The target is a chorismate--pyruvate lyase family protein from Vibrio, possibly shown here as a single domain of the full sequence. Enzymes of this family split chorismate into 4-hydroxybenzoate and pyruvate. The binder is a 70-residue helical miniprotein. Everything below, structures and outcomes alike, is computed from predicted complexes judged at their interface; nothing has been measured.

Target sequence: MPDFVQMFDMTNWLNDYRALYQDIQWQSQFSLKDHCEGEIVWLQDSKSLSKKLETYCSQLSVDVLSNQLTTQDENSSSSKSSHWLREVLLLGDNSHWVYAQSQVEHHALEQPLIRQLMHDEKPLGLALFSTQQVMRDQLQIGQVTSDNQRLWARRSRLLVKDHSIWVSELFLPNAPLYHL
Starting binder sequence: NSNEKVTEEDKEIFREILKELAEKYGASEDDTELARWMLEDAMKARAATRGFVIQLLRLISEEFEEKANQ

The predicted pose of the binder on its target:
């Protein structure tokens, strides 16, 4: 009965996206050498993701799915290691394009700038690029298979003052990346 | 229960719980404002559930208690 309750209480796609996200294999776990170079180049572009996506649709929208405080690591003895986790969905003309997560150690939220950045409806760097107070690094490519289709993912770190915001994107089957 | 969506009545209850926690532990104005910010963000998200918000309040309570013992 739990599976049926999840399906009725939440959209089936959200639980599916969360499951796919947990199964992502990051580039240290596979070789990028034999993959399509055009898609890899697109993923490695450091420009604002939302600005890139807007060029492929009439309307890009953001659906904020959850904001929650999570406990770090299941075998950690420190219960004080908590992260603020934000889940969003990016939609191009109402089509599901990107399932994204961002998270930050929760004490960083004591800084109003960090709260502003985590609140942004287009969170993947739009406000950050306008302030130019942010460094992006540690970009990694990932992949996961869904219904016999390899889906791309990426993650990176945004350095804001002394804090790291981790951002990850899972590119869903209808994303423009797969139809260039 | 815990997988149910957050209703408008739930939100008012959770706001009162946070107010009571802040008073109970003598939380500073800054800490109370941060906790309120987190609560409101958690409750307004489309997929918010009662269980996630209750978990948030529990963690806020633990942090308020810890700081009160400082």
């Amino acid at each position: 009965m739990p599976d049926f309750v999840q399906m009725f209480d939440m959209t089936n796609w959200l639980n599916d996206y969360r499951a796919l996200y947990q199964d992502i294999q990051w580039q240290s776990q596979f070789s990028l050498k034999d993959h399509c170079e055009g898609e890899i180049v697109w993923l490695q572009d450091s420009k604002s993701l939302s600005k890139k996506l807007e060029t492929y649709c009439s309307q890009l929208s953001v659906d904020v799915l959850s904001n929650q405080l999570t406990t770090q690591d299941e075998n950690s003895s420190s219960s004080k290691s908590s992260h603020w986790l934000r889940e969003v969905l990016l939609l191009g003309d109402n089509s599901h394009w990107v399932y994204a997560q961002s998270q930050v150690e929760h004490h960083a939220l004591e800084q109003p700038l960090i709260r502003q950045l985590m609140h942004d409806e287009k969170p993947l760097g739009l406000a950050l690029f306008s302030t130019q107070q942010v460094m992006r690094d540690q970009l990694q490519i990932g992949q996961v298979t869904s219904d016999n289709q390899r889906l791309w993912a990426r993650r990176s770190r945004l350095l804001v003052k002394d804090h790291s915001i981790w951002v990850s994107e899972l590119f869903l089957p209808n994303a423009p990346l797969y139809h260039l | 229960n815990s997988n149910e969506k957050v209703t408008e009545e739930d939100k008012e209850i959770f706001r009162e719980i946070l107010k009571e926690l802040a008073e109970k532990y003598g939380a500073s104005e800054d800490d109370t404002e941060l906790a309120r910010w987190m609560l409101e963000d958690a409750m307004k998200a489309r997929a918010a559930t009662r269980g996630f918000v209750i978990q948030l309040l529990r963690l806020i309570s633990e942090e308020f208690e810890e700081k009160a013992n400082q």

The site on the target combines a strand, Asp63 to Leu69, with Trp84 beside it and helical residues around Met7, Met10, His106, Leu109, Glu110, Arg115 and His119. It offers greasy surface, exposed strand backbone and several acidic side chains. In the starting model, the binder's helix 2 sets Leu34, Trp37 and Met38 against Trp84 and Leu109. The loop at 45 to 47 runs along the strand, and helix 3 places Leu56 and Leu59 on the target's Leu69.

The first round tests R46K. Arg46, in the binder's loop, forms a salt bridge with the target's Asp63 and a backbone-to-backbone hydrogen bond with Val64. The R46K variant, modelled in complex with the target, is seemingly a much stronger binder, and Lys46 is carried forward. Lys46 keeps both bonds and adds contact with Met10. That extra contact may help, since the positive charge is the same in both residues.

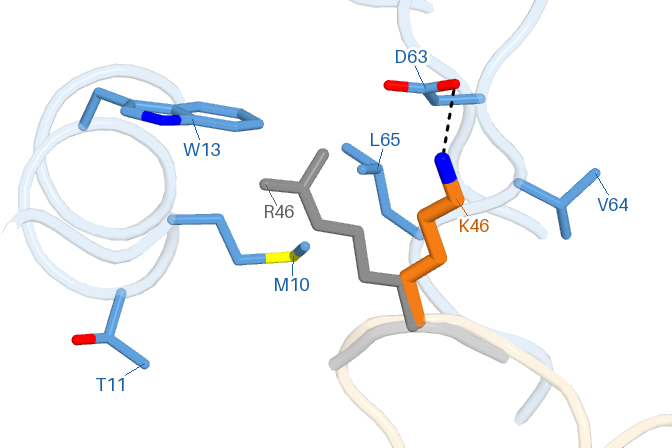
R46K in close-up, with the old side chain in gray, the new one in orange and target residues including Met10, Asp63 and Val64 in blue. These views use one predicted model apiece and draw its polar contacts as dashes; the text goes by what most predictions agree on, which may be fewer bonds.

The next mutation is K46Y, at the same loop position, where Lys46 now holds Asp63 and touches Met10. K46Y is likely a severe setback, so Lys46 stays. The model no longer places residue 46 dependably. A plausible reason is that tyrosine has no positive charge to offer Asp63.

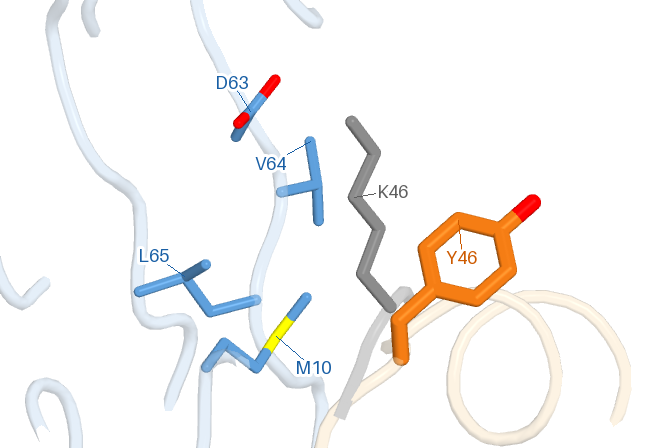
K46Y laid onto the earlier design's pose, near the target's Met10, Asp63, Val64 and Leu65.

L34M follows, in helix 2, where Leu34 rests against the target's Leu109 and Glu110. With L34M, the binder may well bind the target less avidly, and Leu34 is kept. Met34 holds both contacts and reaches His107 too, but elsewhere Asp41 loses its packing on Asn67 and Leu56 its packing on Leu69. The longer, more flexible side chain may disturb its surroundings.

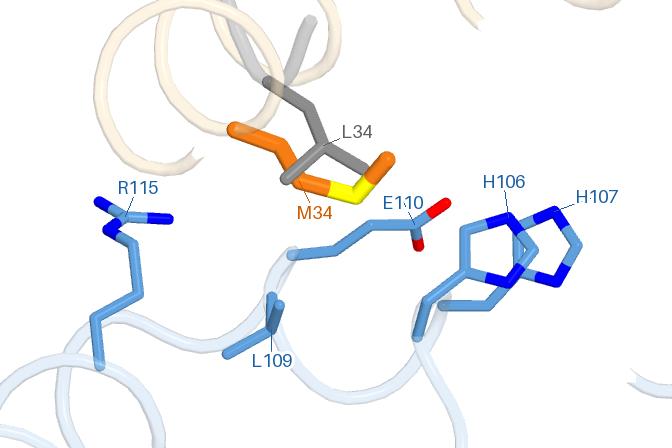
L34M beside the target's His106, His107, Leu109, Glu110 and Arg115.

Three mutations arrive together in the next round: N3D, D41T and A42N. Asn3 has no steady contact. Asp41 packs on the target's Asn67, bonds to it through its own backbone, and hydrogen-bonds to His119. Ala42 only grazes Asn67 and Trp84. Checked N3D, D41T and A42N in silico; the trio looks like a binder upgrade, and all three join the running best. Thr41 keeps the backbone bond and now packs on Trp84 as well, while the Asn42 side chain hydrogen-bonds to the backbone of Asn67. Asp3 makes only slight contact with Met7. The polar Asn42 side chain can make a bond that alanine's cannot, but the round does not show which change matters most.

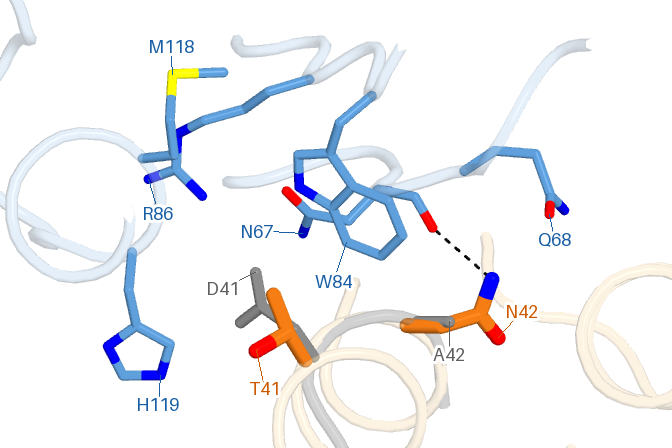
D41T and A42N near the target's Asn67, Gln68, Trp84, Arg86, Met118 and His119.

K46Q returns to the loop, where Lys46 still pairs with Asp63 and bonds to the Val64 backbone, though its Met10 contact has gone. The binder bearing K46Q is predicted to underperform the running best by a wide margin, so Lys46 remains. Gln46 touches both Met10 and Asp63 and retains the backbone bond, but the salt bridge is lost. Neutral glutamine cannot replace that charge pairing, which probably matters here.

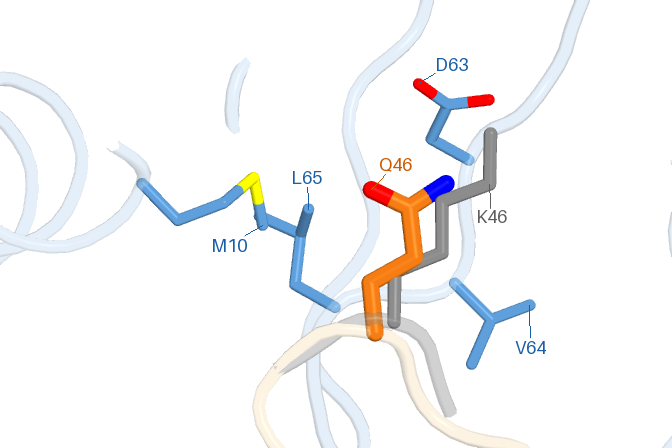
K46Q against the target's Met10, Asp63, Val64 and Leu65.

Another round combines W37K, N42Q and K44L, all in helix 2. Trp37 packs on the target's Trp84, Leu109 and Arg115; Asn42 bonds to the Asn67 backbone; Lys44 lies loosely near His119 and Glu121. Looking at W37K, N42Q and K44L together, the predicted binding verdict is strongly unfavorable, and none is kept. None of the three new residues settles into a trustworthy position. Exchanging a broad aromatic ring for a charged chain at 37 may well contribute, but the changes were not separated.

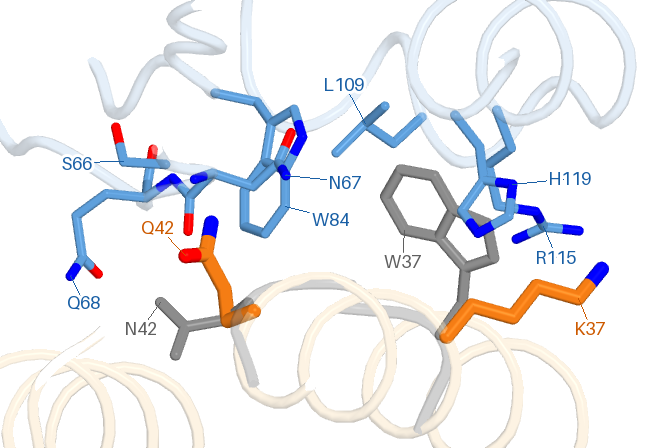
W37K and N42Q laid onto the earlier pose, around target residues such as Asn67, Trp84, Leu109 and Arg115.

L34Q, A48H and L56R are also tried as a set. Leu34 packs on the target's Leu109, Ala48 lightly meets Leu65, and Leu56 packs on Leu69. The L34Q, A48H and L56R variant, modelled in complex with the target, is seemingly a much weaker binder, and the running best stands. The new side chains have no reliable placement. Two greasy contacts give way to polar or charged groups, a likely cost, though the share of each mutation is unknown.

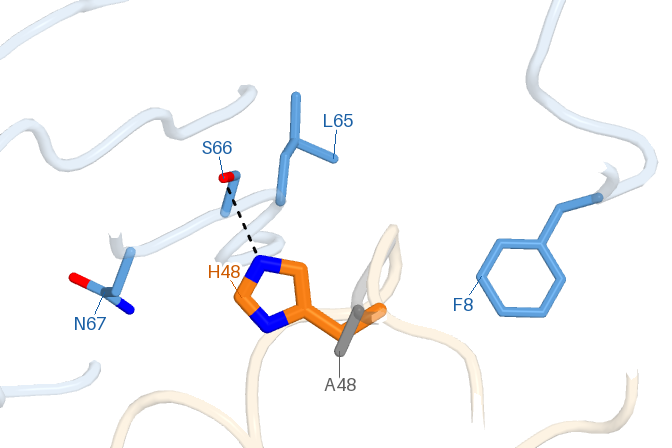
A48H near the target's Phe8, Leu65, Ser66 and Asn67.

E63L moves to helix 3, where Glu63 packs on the target's His106. E63L is likely a wash, and Glu63 stays. Leu63 still packs on His106, while Met38 loses contact with Leu109. The preserved histidine contact suggests that the negative charge contributes little here.

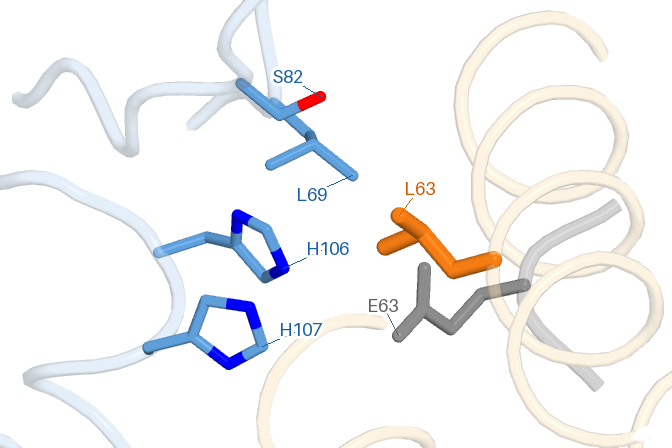
E63L beside the target's Leu69, Ser82, His106 and His107.

E29D shortens an acidic side chain at a helix 2 position with no steady target contact. With E29D, the binder may well bind the target just as before, and Glu29 is retained. Asp29 has no steady contact either, and the charge is unchanged, which fits the flat result.

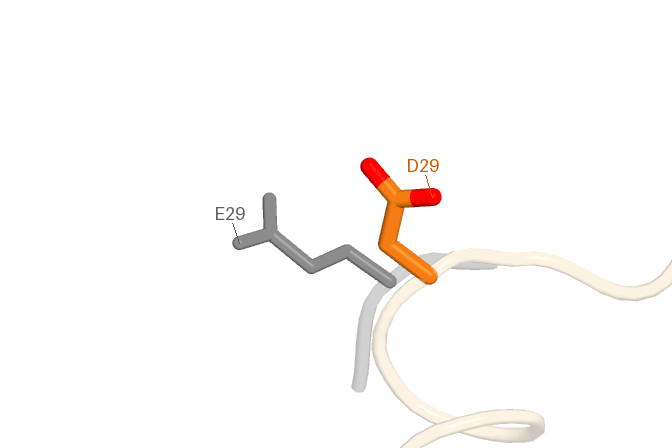
E29D on helix 2, with no target residue close enough to be drawn.

T41L replaces Thr41, which packs on the target's Asn67 and Trp84 and bonds to Asn67 through its backbone. Checked T41L in silico; it looks like a steep binder downgrade, so Thr41 is kept. Leu41 has no dependable pose. Its bulkier, wholly nonpolar side chain may suit the space beside polar Asn67 poorly.

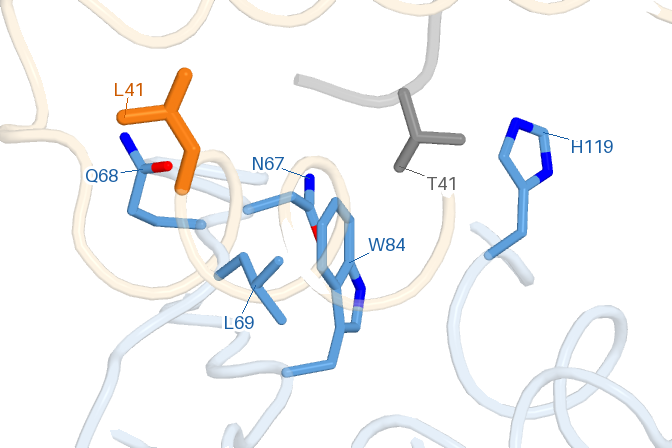
T41L laid onto the earlier pose, near the target's Asn67, Gln68, Leu69, Trp84 and His119.

K67E reverses a charge on helix 3, where Lys67 forms a salt bridge with the target's Glu110. The binder bearing K67E is predicted to fall far short of the running best, and Lys67 stays. Glu67 makes no steady contact, and the backbone bond from Phe52 to Gln68 disappears along with Glu63's packing on His106. Losing an attraction to Glu110, and perhaps gaining a repulsion, is the likely reason.

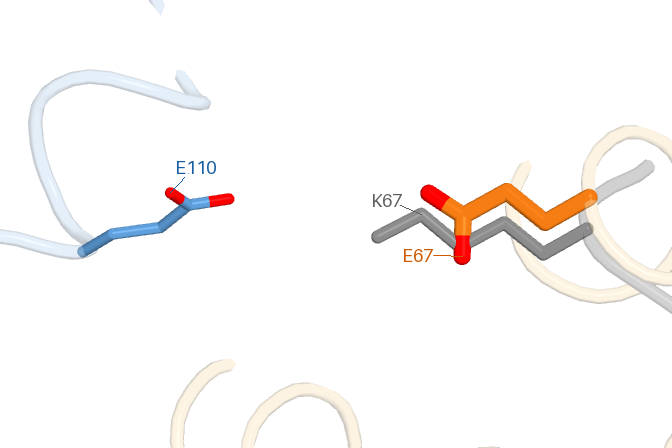
K67E facing the target's Glu110.

A45F enlarges a small loop residue: Ala45 packs on the target's Val64 and Ser66. Looking at A45F, the predicted binding verdict is strongly unfavorable, and Ala45 remains. Phe45 cannot be placed with confidence. Its bulk may be too much for a loop lying close to the strand.

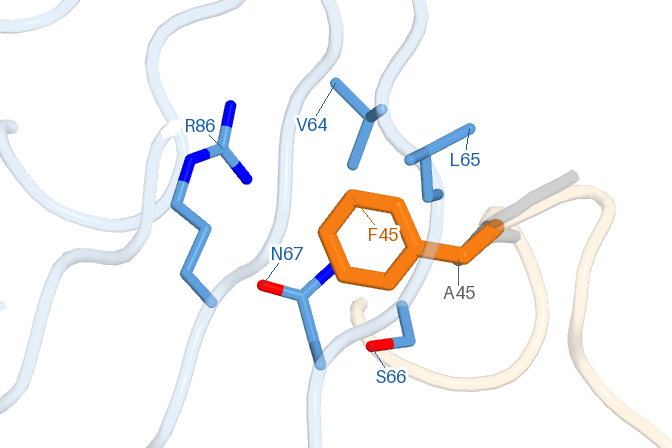
A45F laid onto the earlier pose, by the target's Val64, Leu65, Ser66, Asn67 and Arg86.

N1T alters the first residue, which has no steady contact with the target. The N1T variant, modelled in complex with the target, is seemingly no different as a binder, and Asn1 is kept. Thr1 also stays clear of the target. Asp31 no longer sits near the like-charged Glu110, yet this brings no visible benefit.

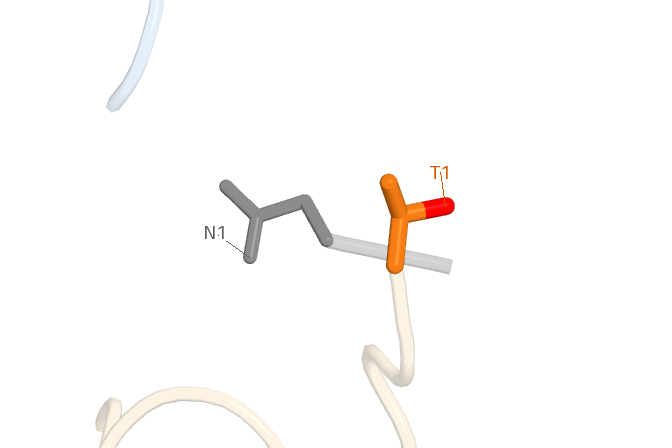
N1T at the start of the binder, with no target residue close enough to be drawn.

F52D changes a helix 3 residue whose backbone hydrogen-bonds to the target's Gln68. F52D is likely an improvement, and Asp52 enters the running best. The backbone bond persists, and Asp31 again moves away from Glu110. Since N1T showed that same shift without a gain, the contacts leave the benefit largely unexplained.

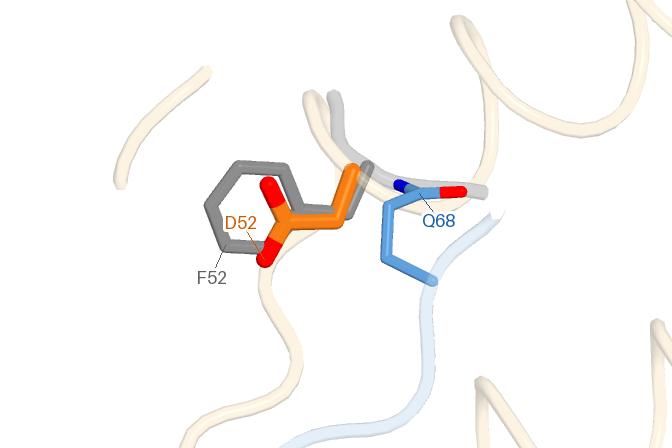
F52D near the target's Gln68.

A45F is tested again, now with Asp52 in place; Ala45 still packs on Val64 and Ser66. With A45F, the binder may well bind the target far less avidly, and Ala45 stays. This time Phe45 is placed, touching Val64, Ser66 and Asn67, but the backbone bonds made by Thr41, Lys46 and Asp52 vanish. The large ring probably costs more in displaced neighbors than it gains in contact.

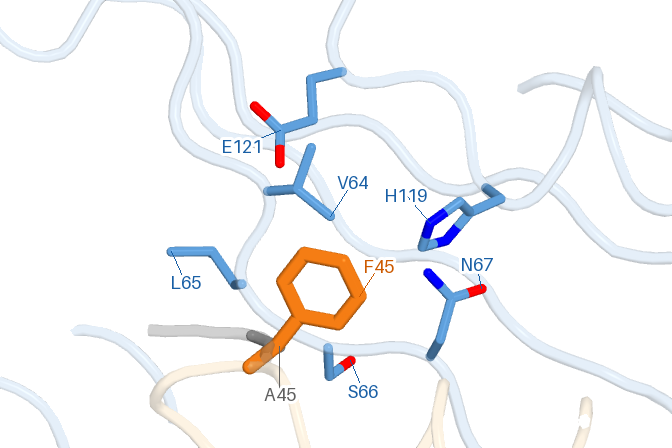
A45F in the Asp52 background, with target residues including Val64, Ser66, Asn67 and His119.

E63Q revisits helix 3, where Glu63 now makes only light contact with His106. Checked E63Q in silico; it looks like a wash, and Glu63 stays. Gln63 packs more firmly on His106, while Trp37 loses its contact with His119. Removing the charge again appears to matter little.

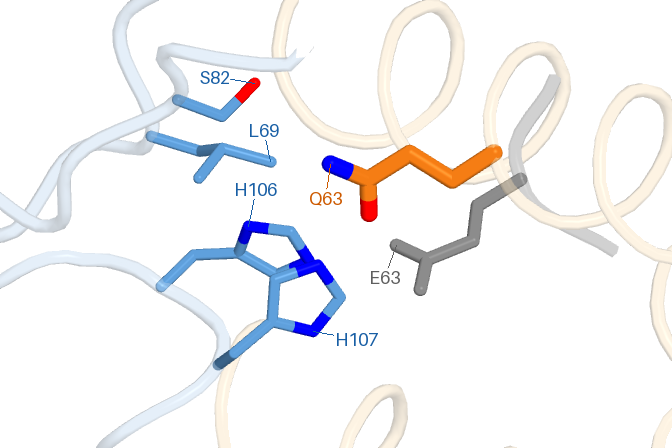
E63Q beside the target's Leu69, Ser82, His106 and His107.

E63K puts a positive charge at the same position, again starting from a light touch on His106. The binder bearing E63K is predicted to perform like the running best, and Glu63 is retained. Lys63 packs on His106 and hydrogen-bonds to Ser82, yet the added bond brings no predicted gain, perhaps because this position has little influence.

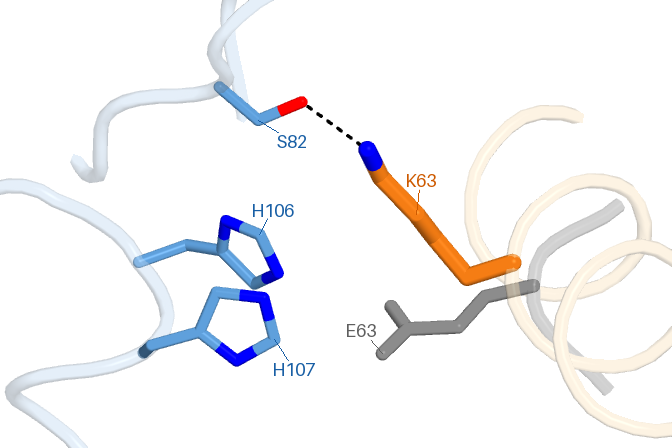
E63K near the target's Ser82, His106 and His107.

The overall best is therefore the starting binder with R46K, N3D, D41T, A42N and F52D, predicted to be far better than where it began.

Final binder sequence: NSDEKVTEEDKEIFREILKELAEKYGASEDDTELARWMLETNMKAKAATRGDVIQLLRLISEEFEEKANQ

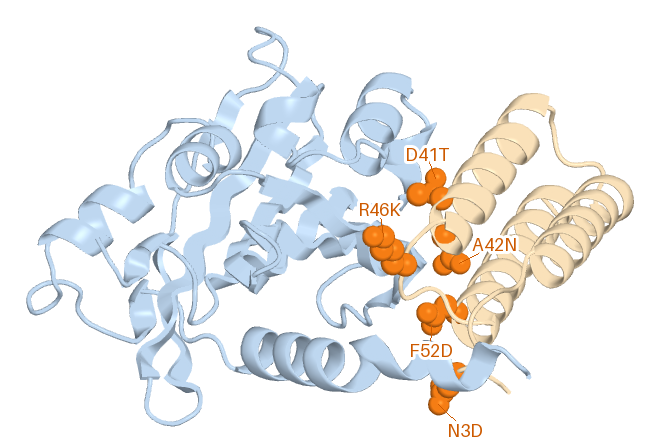
The whole final complex, with the target in pale blue, the binder in pale orange and the changed side chains as orange spheres.

For this target, the predictions favor a binder that meets the Asp63 to Leu69 strand closely. Position 46 carries much of the interface and wants lysine: arginine also pairs with Asp63 but ranks far lower, and glutamine and tyrosine fare badly. Position 45 should stay small, since phenylalanine fails in both backgrounds. At 41, threonine is strongly preferred to leucine, and Asn42 offers a useful side-chain bond to the Asn67 backbone, though both arrived together with N3D.

The greasy contacts deserve protection. Leu34 is better than methionine against Leu109. Trp37 on Trp84, Leu109 and Arg115, and Leu56 on Leu69, look worth keeping, although their polar replacements were tested only in combinations. Aspartate is preferred to phenylalanine at 52, for reasons the contacts do not settle. Position 67 favors lysine over glutamate near Glu110, even though that salt bridge is not among the main contacts of the final model.

Position 63 tolerates leucine, glutamine and lysine alike, and the mild changes at 1 and 29 alter little, so these are poor places to look for large gains. Above all, avoid bulk at 45, loss of positive charge at 46 and negative charge at 67.